# Side-chain replacements in a minibinder against a nucleotidyltransferase domain protein

The target is a polymerase beta nucleotidyltransferase domain-containing protein from Thermoanaerobacterium.

Target sequence: MSIVVHFIICSIKFIGEKYNDIDKMVIYGSRSRGDNRKTSDIDIAVYCKDGSHKGAIYCDLDDINTLLKLDIVFIDDNTDKKLLDNINRDGVII

Starting binder sequence: PSPATQRRITFRIFEGYAEEALRQIRRVEARHAAGEISAAEEEAAIFPIMEDYGTNLKREARRLRAQHGFSEDIIREVEREIFKMFD

Folding the sequences together gives this model.
Amino acid sequence: MSIVVHFIICSIKFIGEKYNDIDKMVIYGSRSRGDNRKTSDIDIAVYCKDGSHKGAIYCDLDDINTLLKLDIVFIDDNTDKKLLDNINRDGVII
Amino acid sequence: PSPATQRRITFRIFEGYAEEALRQIRRVEARHAAGEISAAEEEAAIFPIMEDYGTNLKREARRLRAQHGFSEDIIREVEREIFKMFD
């Protein structure tokens, strides 16, 4: 694993420990299957207990010291099933 | 400046920071390999090096965009190229 990727994963893990509202976070593929227009470098799925801190969590993730493009999605009952399948297949729980 | 010029200037700046970060990381790795520090101590020493590197790159990227009008897409493309130096 690249030193840069390792640093970003550690940063994400620290944020996950900061918010009790976070059930888990999952890193998955750098682009959605079947959508060539997506250009993110790291994709992060966030699972929250009630979502009361989504804004703060988003800001902390967005503030990670990297120029790599992070795509952050909060998972709920309305999340696209194809996306959920991709996360379950390719995802790594942080 | 042209896209080629923007890439060249951005690469030189980012490469300088990456080379300095890597020099520091290699010294920490050498200490671990020599048994002077544990794996946990190695990770703890590398983290702030990478944090400083990220801070420097964000500052330089902001300066290039705001003061010189460089393309955000070009800057990100160069950062991805420099990322490979850390493999």

All structures and outcomes here are computed predictions, not laboratory measurements.

## Binder helix 3

The first round makes the replacement R76K in the starting binder, whose contacts are unknown because the model cannot place it reliably on the target. The variant scores below the start, which remains the current lead. Its placement is also uncertain, so no contact explains the drop.

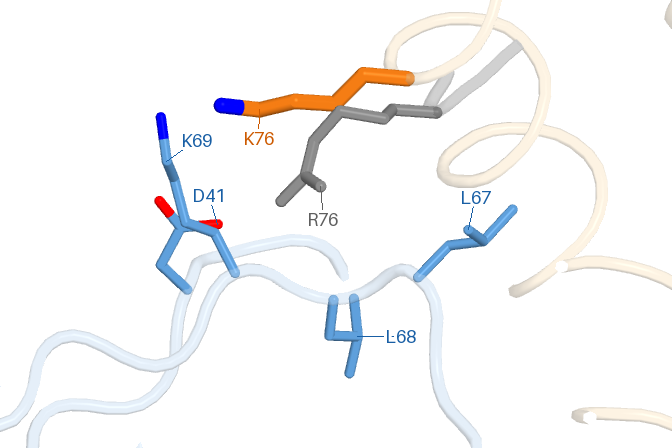
R76K near target D41, L67, L68 and K69, with the old side chain in gray, the new one in orange and target residues in blue. In every panel, a dashed line is a polar contact in that particular model; a bond that most other predictions lack is treated as absent in the text.

F83A removes an aromatic ring from the same helix, again with no known contacts beforehand. Predicted binding is much stronger, and the variant becomes the current lead. The binder now takes a definite position, with A83 against target V4, suggesting that phenylalanine is too bulky to let the surfaces meet.

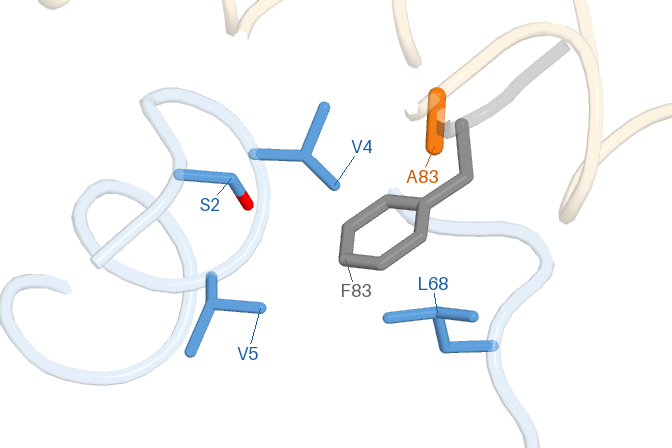
F83A with target S2, V4, V5 and L68.

## Binder helix 2 and the surface around target F7

E51K reverses the charge of a binder residue that rests against target F7. Predicted affinity decreases, and the glutamate stays. Lysine still touches F7, so the contacts leave the loss unexplained, although a positive charge may suit this spot poorly.

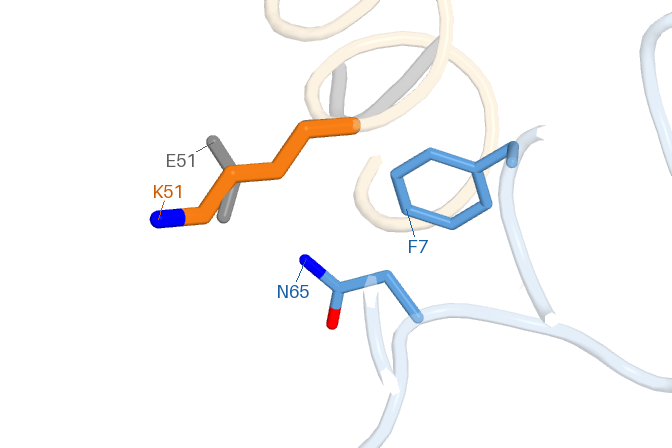
E51K beside target F7 and N65.

M50Y alters a binder methionine that nestles against target I3, V4 and F7. By the model, the variant is much less likely to bind. It has no dependable placement, perhaps because a rigid ring with a polar tip cannot follow this hydrophobic surface as flexible methionine does.

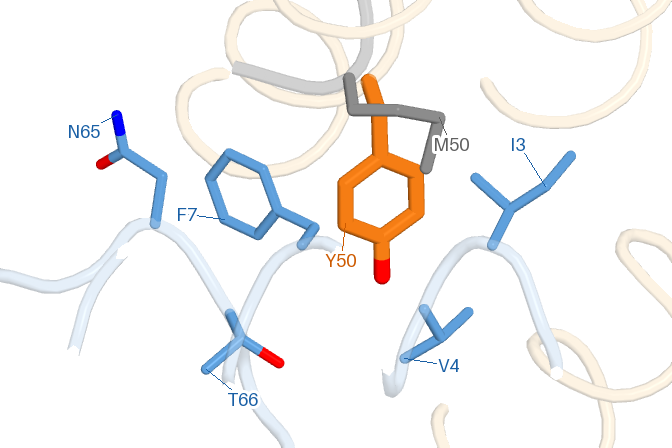
M50Y with target I3, V4, F7, N65 and T66.

Y53H changes a helix 2 tyrosine that makes no lasting contact with the target. The replacement is predicted to be very harmful. The binding arrangement becomes uncertain, and no lost contact at this position accounts for that; tyrosine may instead support the binder's own fold.

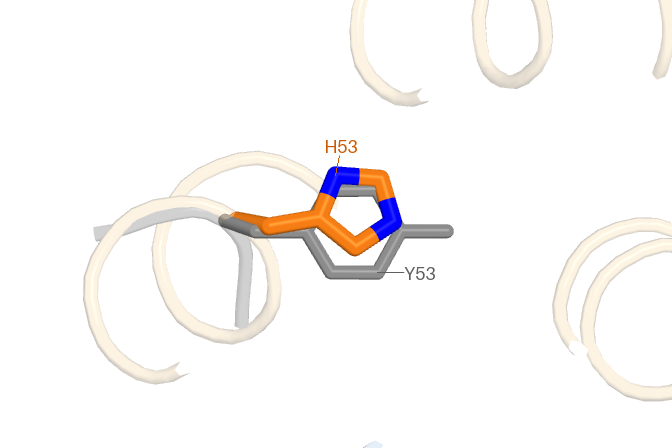
Y53H laid onto the earlier design's pose, with no target residue near enough to draw.

E51N puts a shorter, neutral amide in place of the binder glutamate lying against target F7. Predicted affinity increases, and the current lead is now F83A+E51N. N51 keeps the F7 contact and adds a hydrogen bond to target N65. Neither glutamate nor lysine makes that bond, which plausibly explains why asparagine fares better than both.

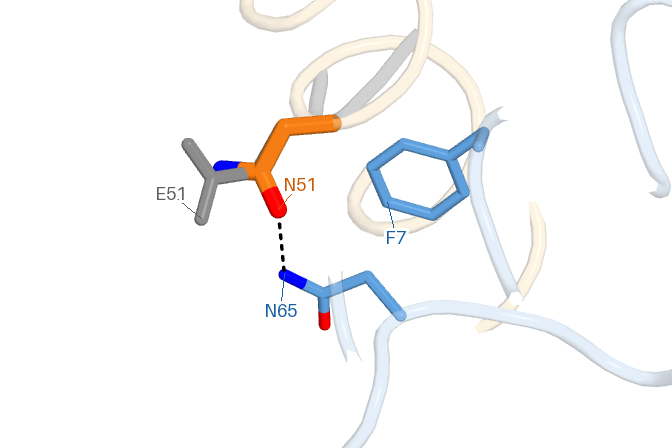
E51N beside target F7 and N65.

## The target loop from I64 to L68

R76A removes a helix 3 side chain that hydrogen-bonds to the backbone of target L67. Predicted binding is essentially unchanged, and the current lead keeps arginine. A76 has no persistent target contact, while binder N51 gains packing against target N65. That gain may offset the loss, or the arginine's bond may simply contribute little.

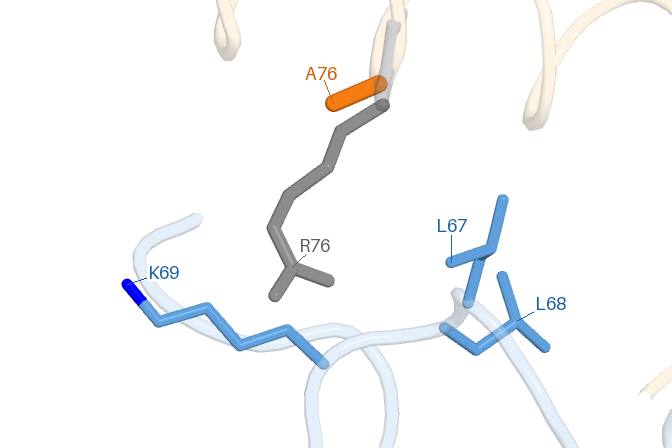
R76A near target L67, L68 and K69.

E79R gives the binder a longer, positive side chain where glutamate leans on target L67. The variant scores far below the current lead. The model no longer settles on a bound arrangement, possibly because a large charged group is hard to accommodate beside the leucine.

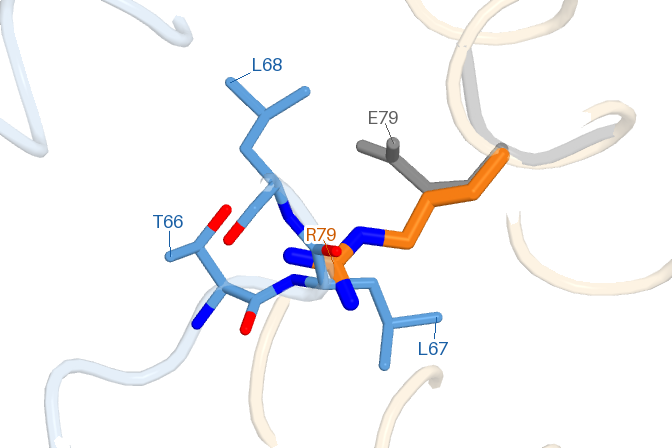
E79R overlaid on the earlier design's pose, with target T66, L67 and L68.

K58M replaces a helix 2 lysine that hydrogen-bonds to the backbone of target I64 and lies along target N65 and T66. Predicted binding is much weaker. The complex is no longer well defined. Methionine has a similar reach but lacks the amino group, so the missing backbone bond is a likely cause.

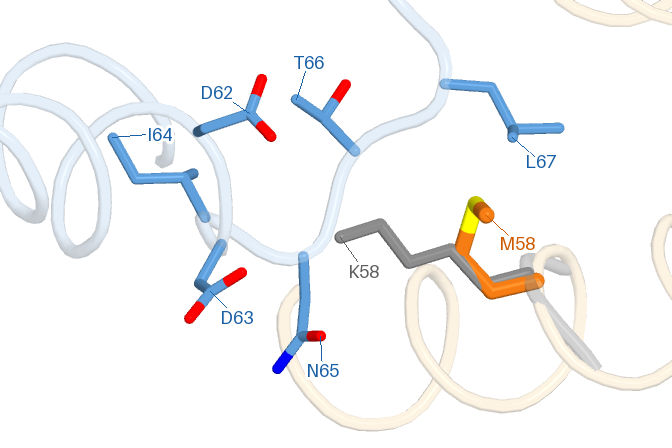
K58M laid onto the earlier design's pose, alongside target residues D62 through L67.

## The target's N-terminal helix

F47M exchanges a binder ring that covers target F7 and C10 for a flexible chain. The replacement is predicted to be harmful and is not kept. Methionine reaches both of the same residues, but a flat aromatic face probably fits them more closely.

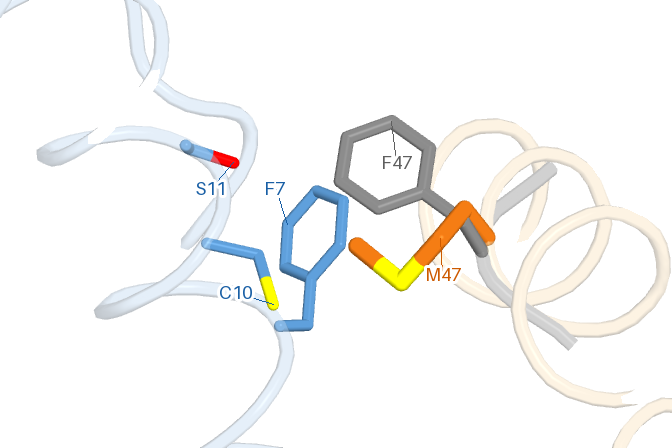
F47M with target F7, C10 and S11.

I46L moves the branch point of a binder side chain that only grazes target I3. Predicted affinity decreases sharply. The variant cannot be placed with confidence, which so light a contact hardly explains. The shape of isoleucine may matter for packing within the binder.

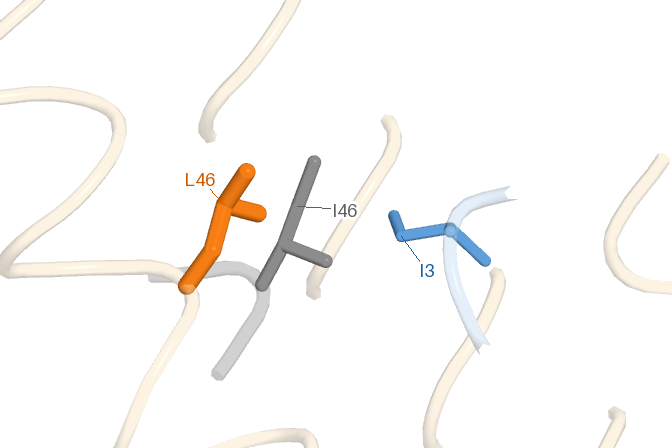
I46L beside target I3.

## Binder helices 2 and 3 around target L67

E79A shortens the binder glutamate that touches target L67 and removes its charge. The design is far more likely to bind, by the model, making F83A+E51N+E79A the current lead. A79 still meets L67, and binder A83 regains the packing against target V4 seen when it was introduced. Since alanine does better than both glutamate and arginine, a small nonpolar group probably lets helix 3 sit more snugly.

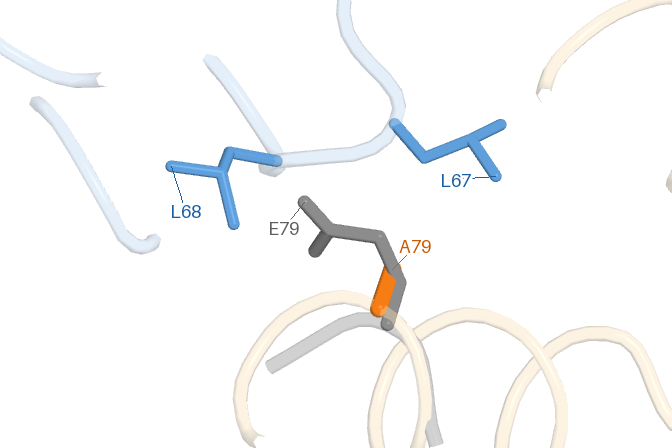
E79A with target L67 and L68.

K58I puts a branched hydrocarbon in place of the binder lysine, which in the current lead bonds to the target I64 backbone and touches target N65. This variant scores far below the lead. Like K58M, it has no reliable bound position. Two differently shaped nonpolar residues thus fare alike, supporting the inference that the lysine's amino group matters.

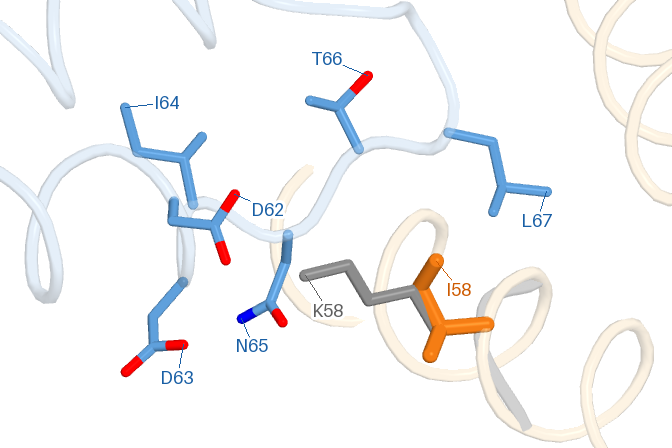
K58I overlaid on the earlier design's pose, alongside target residues D62 through L67.

L57W enlarges a helix 2 leucine that sits against target L67. Predicted binding is far weaker, so leucine stays. Tryptophan still contacts L67, and the contacts alone give no reason for the loss. Its large ring may crowd the loop or neighboring binder residues.

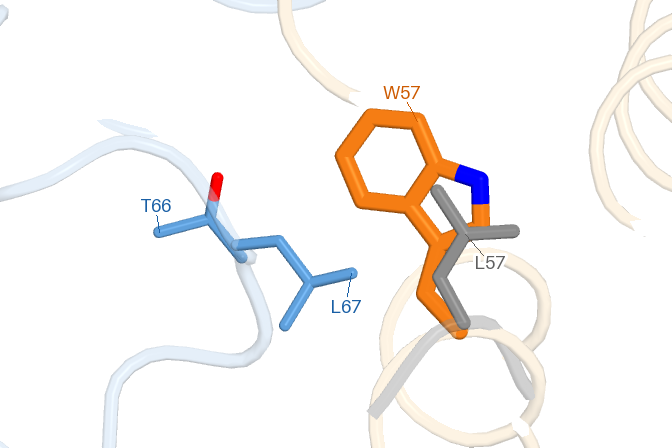
L57W near target T66 and L67.

## The patch at target C10, and binder helix 1

F47Y adds a hydroxyl to the binder ring lying on target F7 and C10. The replacement is predicted to be harmless but brings no clear gain, and the current lead retains phenylalanine. Tyrosine keeps both contacts, reaches target F14 and hydrogen-bonds to target S11. The cost of stripping water from the hydroxyl may cancel these additions. Taken with F47M, this round suggests that the ring is the useful feature.

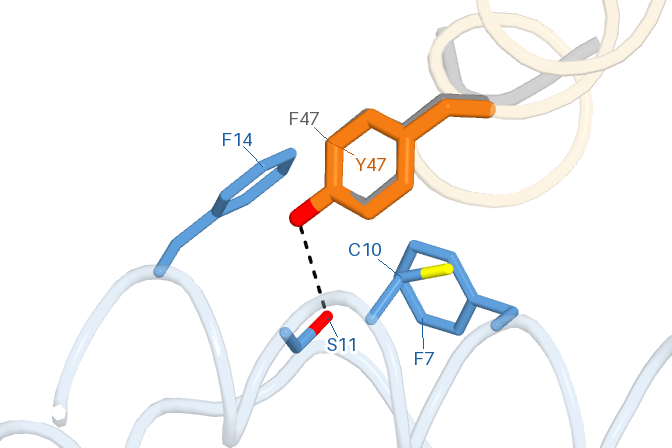
F47Y with target F7, C10, S11 and F14.

E15A removes a charge from binder helix 1, at a position with no consistent target contact. The variant scores about level with the current lead and is not carried forward. Alanine makes no lasting contact either, as expected for a site outside the interface.

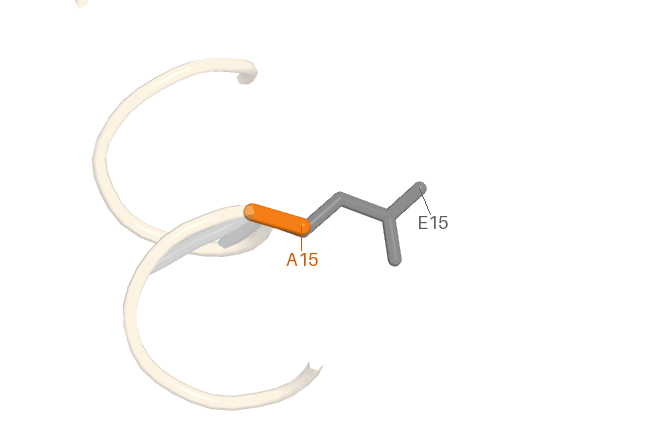
E15A, with no target residue close enough to be shown.

## The interface as a whole

The best design in the series is F83A+E51N+E79A, which scores far above the start and has a confidently predicted interface.

Final binder sequence: PSPATQRRITFRIFEGYAEEALRQIRRVEARHAAGEISAAEEEAAIFPIMNDYGTNLKREARRLRAQHGFSEDIIREVAREIAKMFD

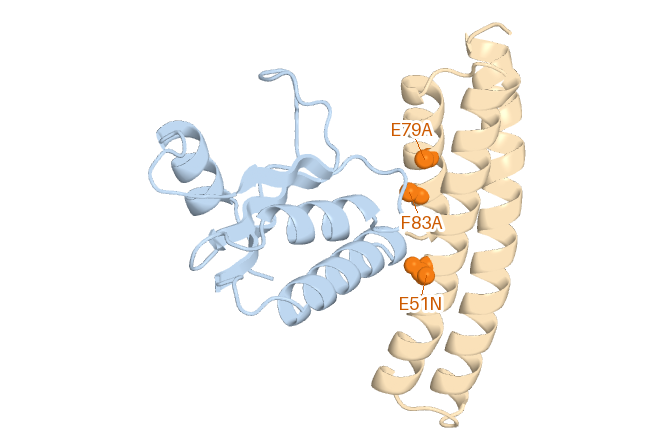
The whole final complex, with the target in pale blue, the binder in pale orange and side chains that differ from the start as orange spheres.

The predictions favor a binder that covers two hydrophobic areas of this target. On the target's N-terminal helix, they favor an aromatic ring at binder position 47 against F7 and C10, and flexible methionine at 50 against I3, V4 and F7. Binder I25 and F86 add packing on target I3, and F86 also forms a backbone hydrogen bond with it. In the loop, target L67 is surrounded by binder F14, L57, A61 and A79. Small side chains are preferred at binder positions 79 and 83, where alanine gives the largest predicted gains.

Among polar contacts, the model favors lysine at binder position 58 for the target I64 backbone and asparagine at 51 for target N65. Binder R76 bonds to the target L67 backbone, although alanine is tolerated there. Binder E43 and T55 hydrogen-bond to target H6 and N65, respectively, and binder R80 forms a salt bridge with target D41, but no round tests these three.

The predictions argue against bulky rings at binder positions 50, 57 and 83, charged residues at 51 and 79, and nonpolar residues at 58. They also favor keeping binder I46 and Y53, where the replacements tried are predicted to be very harmful despite little or no direct contact with the target.